# Shaping a minibinder against an AAA ATPase

The starting design is a helical, 94-residue minibinder that lies against a mostly helical surface of an AAA ATPase from Bacillota. Every structure and binding outcome described here is a computational prediction, not a measurement.

Target, possibly one domain of the protein: MRYSIQGLTLEETADYCTSRLKIAGCMNEVFTPSALTAIHTITGGILRSINNIAIASLMYSTVRKMQVVDEETVYQANIETGI

Starting design: MKSAIEEILEKAKEIIKRTKGKDAELAVMFLIIKGYPEAIESEEDIKEFRRALKEVLKEVEDEEVRRRLEKRLDKFFEMVFEEYEEELEEVYNQ

The predicted pose of the binder on its target:
């Protein structure tokens, strides 16, 4: 059973992020599975929070010249942005 | 360099137009962040890219979405400037 009040499920969170990457033209893996799990854990599937953390994580990884966003990157970005 | 910037800006306009600005936030941010490393080689490039992006964002009809995008882009470029300065200090002090 899924309700928008409780936020997106893990699978829905992953699909949301992946679909936005495809719209942006990114065809390669950007978030590892563990990173997507971390995003869901931090946000509870709340869409606005998913956007905040996903963007912050990607900014952090890109500025640090990392190839992908892994679980550690998500937690580090969350700490540094306070989002 | 300039062609990469122009390509990114054109793609951003396409995303904003196709989504009518409603769902542009994450997709535009992903586009900019992933495209930045190949488009930007200097502080002047960052300033020009940032300026041009603000003009593109005026096409976002939803004012709240536009303001969130502007805020996120400002944060991104502040992080970019901070990292750039740290790299210069490491080179000169090493």
């Amino acid at each position: 059973m899924r309700y928008s009040i409780q936020g997106l499920t893990l699978e829905e969170t992953a699909d949301y992020c992946t679909s936005r990457l495809k719209i942006a033209g990114c065809m390669n893996e950007v978030f590892t599975p563990s990173a997507l799990t971390a995003i869901h854990t931090i946000t509870g599937g709340i869409l606005r929070s998913i956007n905040n953390i996903a963007i912050a994580s990607l900014m952090y990884s890109t500025v640090r010249k990392m190839q992908v966003v892994d679980e550690e990157t998500v937690y580090q970005a969350n700490i540094e942005t306070g989002i | 360099m300039k062609s990469a910037i122009e390509e990114i800006l054109e793609k951003a306009k396409e995303i904003i137009k196709r989504t009518k600005g409603k769902d542009a936030e994450l997709a535009v941010m992903f586009l900019i962040i992933k495209g930045y490393p190949e488009a930007i080689e200097s502080e002047e490039d960052i300033k020009e890219f940032r300026r041009a992006l603000k003009e593109v964002l005026k096409e976002v009809e939803d004012e709240e979405v536009r303001r969130r995008l502007e805020k996120r882009l400002d944060k991104f470029f502040e992080m970019v400037f901070e990292e750039y300065e740290e790299e210069l200090e490491e080179v000169y002090n090493q």

The binder's second helix supplies most of the interface. Its L26, M29, F30 and I33 cover a largely nonpolar patch that includes target L21, I55, L58 and M59, while its D23 forms a salt bridge with target R20. From the fourth helix, R72 hydrogen-bonds to target N52, and F76 and M79 rest on target M59.

All swaps are in the binder, and each trial starts from the best design so far.

## Trial 1

Binder A27 touches target R20 and I23, F30 lies against target L21, L58 and their neighbours, and R72 meets target N52 and I55. Does A27→M/F30→Y/R72→K bind more tightly than the starting design?

Yes, it is predicted to bind far more tightly, and all three swaps are kept. M27 additionally reaches target A24, Y30 sits against target L21, A24, C26 and L58, and K72 preserves the arginine's contacts. Fuller coverage around target A24 may help, though no swap can be credited alone.

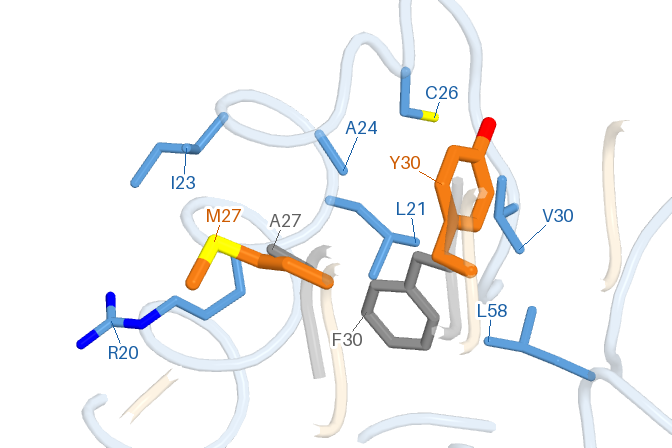
F30→Y and A27→M, with old side chains gray and new ones orange, beside target residues in blue, including R20, L21, A24 and L58. In every panel, a dashed line is a polar contact in that particular model; only those that persist from model to model count as bonds in the text.

## Trial 2

Binder M27 lies across target R20, I23 and A24. Is M27→D bad news for binding?

Yes, predicted binding suffers badly, so methionine stays. D27 forms a salt bridge with target R20 but gives up the packing. Aspartate is probably too short and polar to cover this patch.

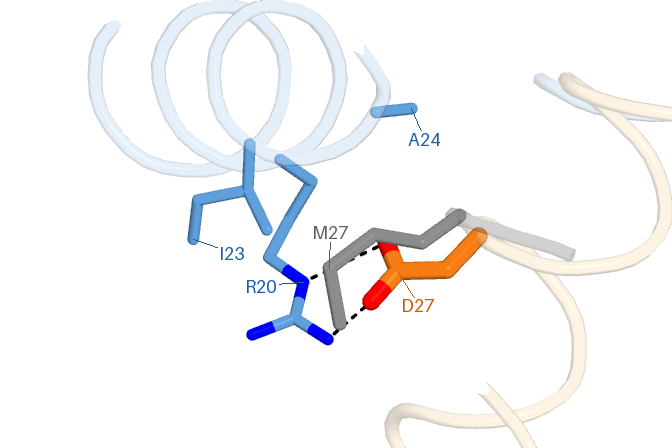
M27→D beside target R20, I23 and A24.

## Trial 3

On the binder's fourth helix, E83 rests against target V63. Is E83→Q an improvement over the best design so far?

No, it is predicted to be on par and is not kept. Q83 still touches target V63, which suggests that the negative charge matters little here.

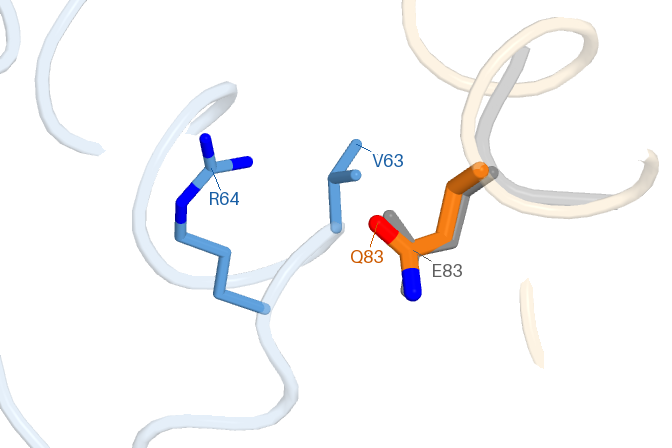
E83→Q beside target V63 and R64.

## Trial 4

Binder T19, in a loop, has no lasting target contact, and P37, in the second helix, only grazes target T62. Does T19→Y/P37→S tighten binding?

Yes, modelled binding is tighter, and both swaps carry forward. Y19 reaches target I23, while S37 still just brushes target T62. The ring's new nonpolar contact is a plausible cause, although the swaps are not tested separately.

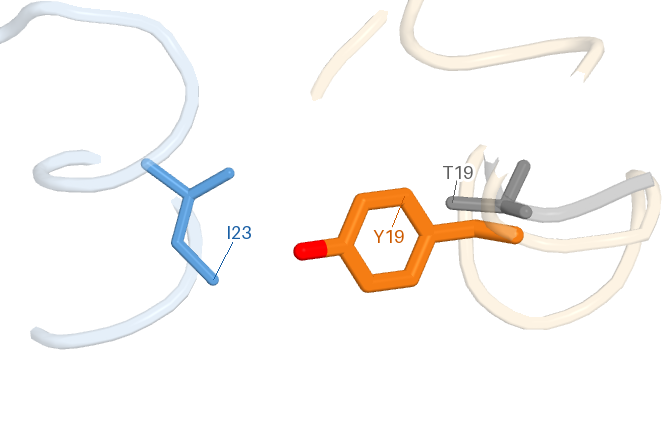
T19→Y beside target I23.

## Trial 5

Binder L31 touches target A24, I33 spans target L58, M59 and T62, and Y36 meets target T62. Binder E83 touches target V63 and, in this design, pairs with target R64. Does L31→V/I33→V/Y36→L/E83→Q hurt binding?

No, the predicted effect is neutral, and the set is left behind. V31 and Q83 keep their packing, but the salt bridge goes, V33 reaches only target T62, and L36 has no stable contact. The contacts do not explain why these losses cost so little.

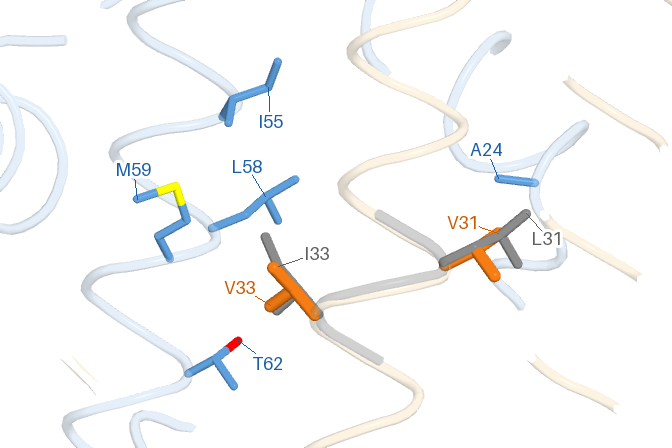
I33→V and L31→V near target A24, L58, M59 and T62.

## Trial 6

Binder S37 skims target T62, and E83 meets target V63 and R64. E43 and D74, in the binder's third and fourth helices, make no consistent contact. Is S37→P/E43→L/D74→N/E83→Q an improvement?

No, it is a predicted step backward and is dropped. P37 rests on target T62, but binder Y36 loses that contact, and Q83 lacks the salt bridge. L43 and N74 remain off the interface. Since E83→Q alone is neutral in trial 3, the other swaps or their combination seem likelier causes.

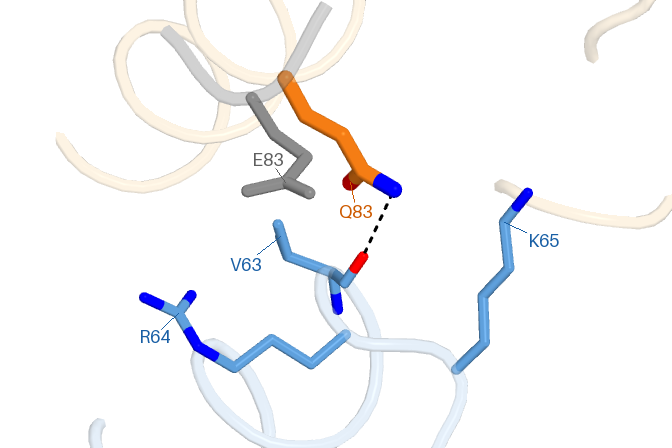
E83→Q near target V63, R64 and K65.

## Trial 7

In the binder's second helix, L26 presses on target R20 and L21, and Y30 on target L21, A24, C26 and L58. Does L26→P/Y30→G bind more tightly than the best design so far?

No, computed binding is far weaker, and neither swap is kept. P26 touches target N51 instead, and G30 hardly reaches target A24 and L58. Two large side chains are gone, and both proline and glycine tend to destabilize helices, so packing and backbone shape may suffer together.

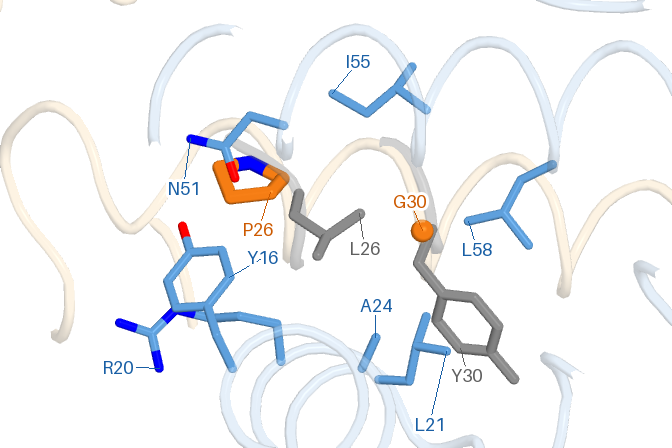
L26→P and Y30→G near target R20, L21, A24, N51 and L58.

## Trial 8

Binder D23 pairs with target R20, while K75 and F76, on the fourth helix, touch target T81 and M59 respectively. Is D23→P/K75→E/F76→N bad news for binding?

Yes, predicted binding falls sharply, and the swaps are discarded. The variant cannot be placed reliably on the target, so its contacts are unknown. A proline in a helix, a reversed charge and the loss of an aromatic ring could each contribute.

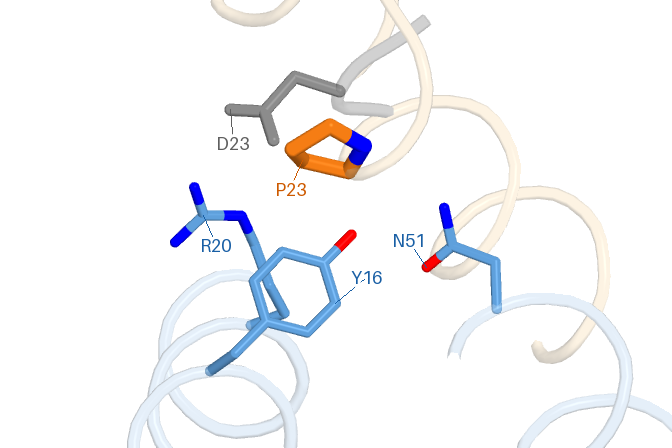
D23→P, laid onto the earlier design's pose, near target Y16, R20 and N51.

## Trial 9

Binder Y30 covers the patch around target L21 and A24, I33 spans target L58, M59 and T62, and F76 touches target M59. Does Y30→R/I33→A/F76→D improve on the best design so far?

No, the prediction is a large step backward, and the set is dropped. The binding arrangement is too uncertain to assign contacts. Charging two side chains and shrinking a third probably spoils the match to this nonpolar surface.

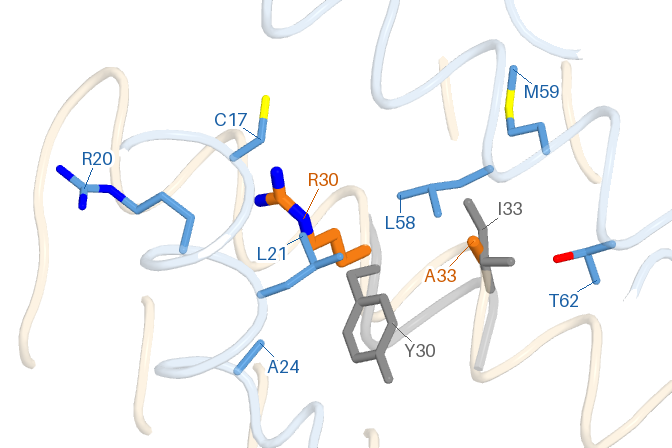
Y30→R and I33→A, laid onto the earlier design's pose, near target L21, A24, L58, M59 and T62.

## Trial 10

Binder K22 brushes target N51, D23 pairs with target R20, I33 touches target L58, M59 and T62, and E87 has no regular partner. Does K22→Y/D23→F/I33→V/E87→D bind more tightly?

Yes, it is predicted to, and all four swaps are kept. Y22 lies against target R48 and makes a backbone hydrogen bond with target N51. F23 trades the salt bridge for contact with target L47, V33 retains the isoleucine's partners, and D87 stays unengaged. Extending the interface toward target L47 and R48 may account for the gain.

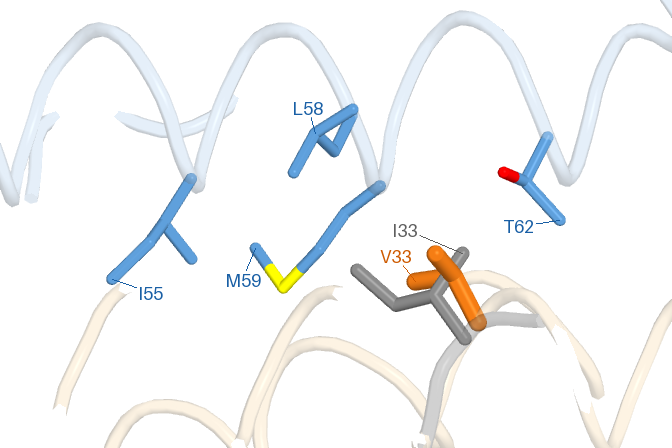
I33→V beside target I55, L58, M59 and T62.

## Trial 11

Binder E25 hydrogen-bonds to target N51, and E83 touches target V63. Binder R68 hydrogen-bonds to target N52 while lying against the like-charged target R48. Does E25→L/R68→W/E83→V harm binding?

Yes, modelled binding suffers, so the swaps are not kept. W68 rests on target I55, L25 only grazes it, and V83 touches target V63 and R64. Binder K72 also loses hold of target N52 and I55. The lost hydrogen bonds to the two asparagines may outweigh any relief of charge repulsion.

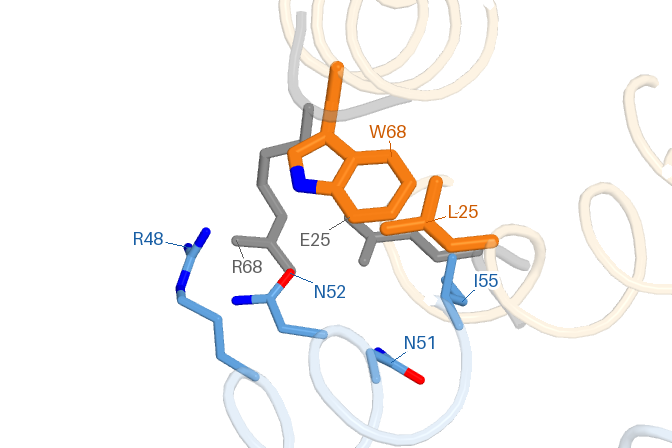
R68→W and E25→L near target R48, N51, N52 and I55.

## Trial 12

Binder F23 touches target L47, M27 covers target R20, I23 and A24, and L31 meets target A24. S42, in a binder loop, has no settled contact. Is F23→D/M27→E/L31→V/S42→N an improvement?

No, predicted binding is on par, and the best design so far stands. D23 gains a salt bridge to target R48 and a backbone hydrogen bond with target R20, but binder Y22 loses contacts, V31 scarcely reaches target A24, and N42 stays free. E27 pairs with target R20 while still touching target A24. That extra reach may be why glutamate is tolerated in this set when aspartate alone is not.

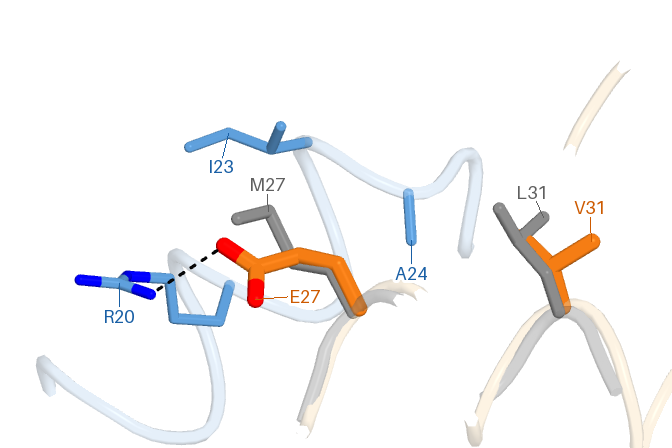
M27→E and L31→V beside target R20, I23 and A24.

## Trial 13

Near the start of the binder's second helix, F23 leans on target L47. Does F23→S tighten binding?

Yes, computed binding is tighter, and serine is kept. S23 hydrogen-bonds to target R20, and binder Y22 gains a backbone hydrogen bond with target Y16 and packing against target N51. A small polar residue seems to suit the arginine while letting the neighbouring tyrosine settle in.

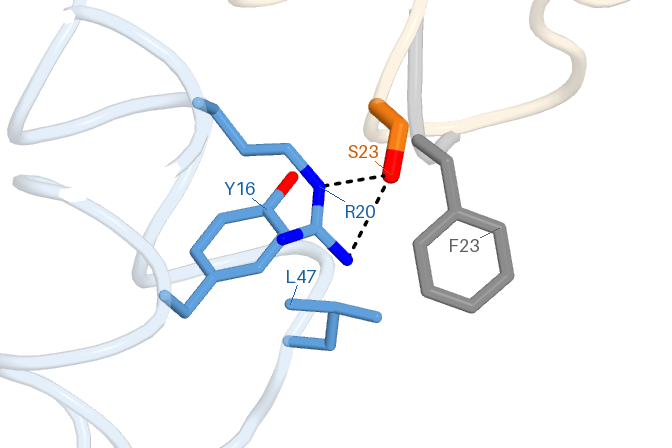
F23→S near target Y16, R20 and L47.

## Trial 14

Binder E25 hydrogen-bonds to target N51 and touches target I55, while V33 fits against target L58, M59 and T62. Is E25→T/V33→Y bad news for binding?

Yes, predicted binding suffers greatly, and both swaps are dropped. T25 keeps the hydrogen bond but leaves target I55, Y33 misses target M59, and binder Y22 and S23 each lose a hydrogen bond. The bulky ring may shift the helix, although the shorter side chain at position 25 could share the blame.

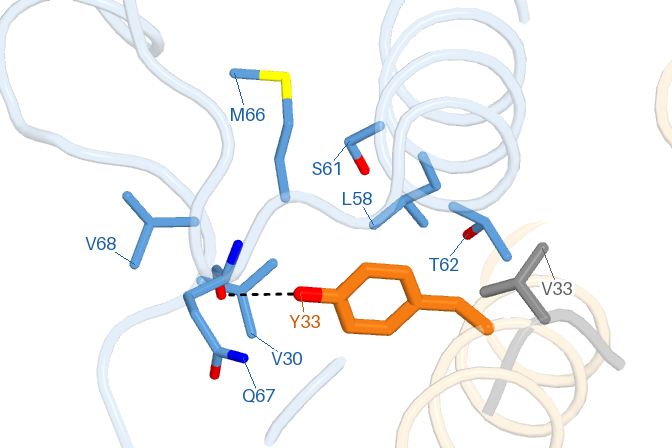
V33→Y among target residues including V30, L58, S61 and T62.

## Trial 15

Binder E25 meets target N51 and I55, and F76 nestles against target M59, T62 and V63. Does E25→R/F76→Y improve on the best design so far?

No, it is a large predicted setback and is not kept. R25 hydrogen-bonds to target N52 instead of N51, and Y76 gains a hydrogen bond to target T62 but leaves target V63. Binder Y22 loses both backbone hydrogen bonds and its contact with target L47. That disruption may outweigh the new bonds, but either swap could be responsible.

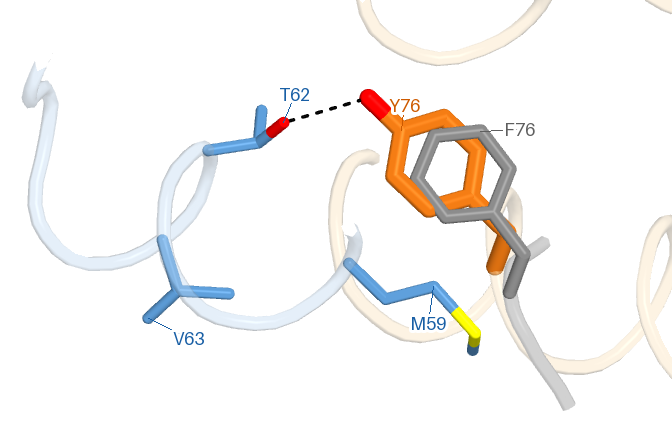
F76→Y beside target M59, T62 and V63.

## Trial 16

Binder Y22 engages target Y16, L47, R48 and N51, S23 hydrogen-bonds to target R20, and E83 meets target V63 and R64. Does Y22→E/S23→D/E83→Q bind more tightly?

No, predicted binding is essentially unchanged, and the set is passed over. E22 and D23 form salt bridges with target R48 and R20 respectively, while Q83 loses the one with target R64. The new charge pairs may roughly offset the tyrosine's lost contacts.

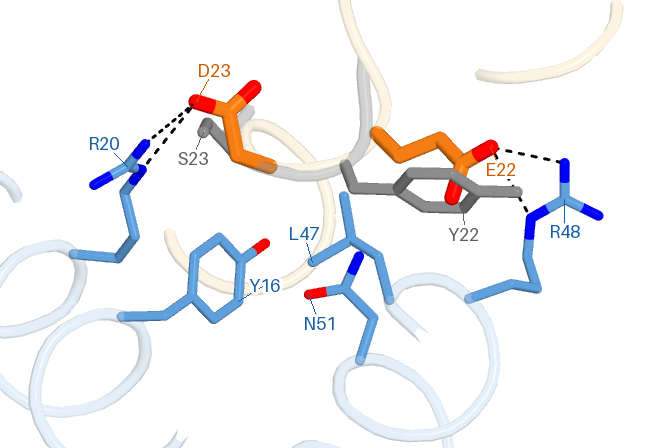
Y22→E and S23→D near target Y16, R20, L47, R48 and N51.

## Trial 17

Binder K72 hydrogen-bonds to target N52 and touches target I55 and I83. Does K72→Y hurt binding?

No, the modelled effect is neutral, and lysine stays. Y72 no longer touches target I83 but keeps the other two contacts, probably because it also combines a nonpolar body with a polar tip.

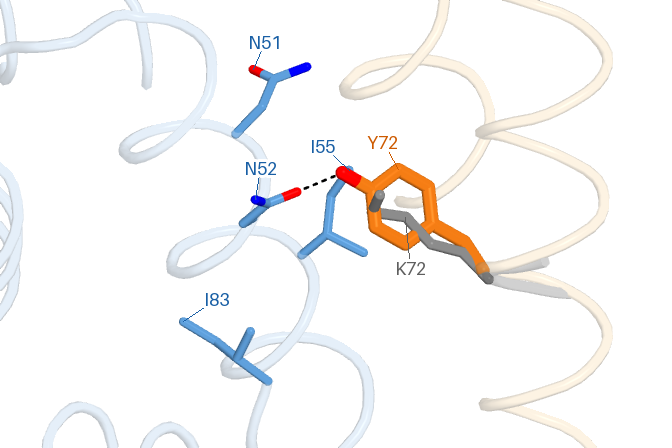
K72→Y near target N51, N52, I55 and I83.

## What this target wants from a binder

The best design overall comes from trial 13 and is predicted to bind far better than the start, with a confidently modelled interface. It carries T19→Y/K22→Y/D23→S/A27→M/F30→Y/I33→V/P37→S/R72→K/E87→D.

Final design: MKSAIEEILEKAKEIIKRYKGYSAELMVMYLIVKGYSEAIESEEDIKEFRRALKEVLKEVEDEEVRRRLEKKLDKFFEMVFEEYEEDLEEVYNQ

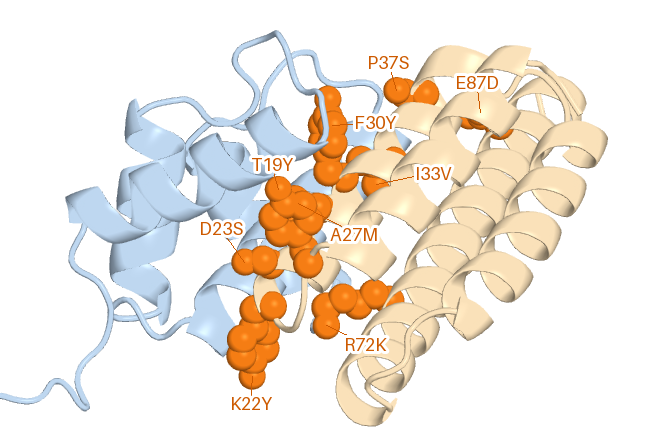
The final complex, with the target pale blue, the binder pale orange and side chains that differ from the start as orange spheres.

The predictions favor a nonpolar face on the binder's second helix. L26, a long side chain at 27 and an aromatic ring at 30 cover the region from target R20 to A24, while M29 and a compact valine or isoleucine at 33 cover target I55 to T62. Binder F76 and M79 extend this face over target M59 and V63, and Y19 adds contact with target I23.

Around that core, they favor hydrogen-bonding residues: binder Y22 and E25 near target N51, a small serine at 23 for target R20, and lysine or tyrosine at 72 for target N52. The charge at binder position 83 appears dispensable.

They disfavor aspartate at binder position 27, despite its salt bridge. Evidence from combined swaps also argues against proline or glycine within the core of the second helix, charges at 30 and 76, a bulky ring at 33, added polarity at 76, and giving up the hydrogen bonds to target N51 and N52.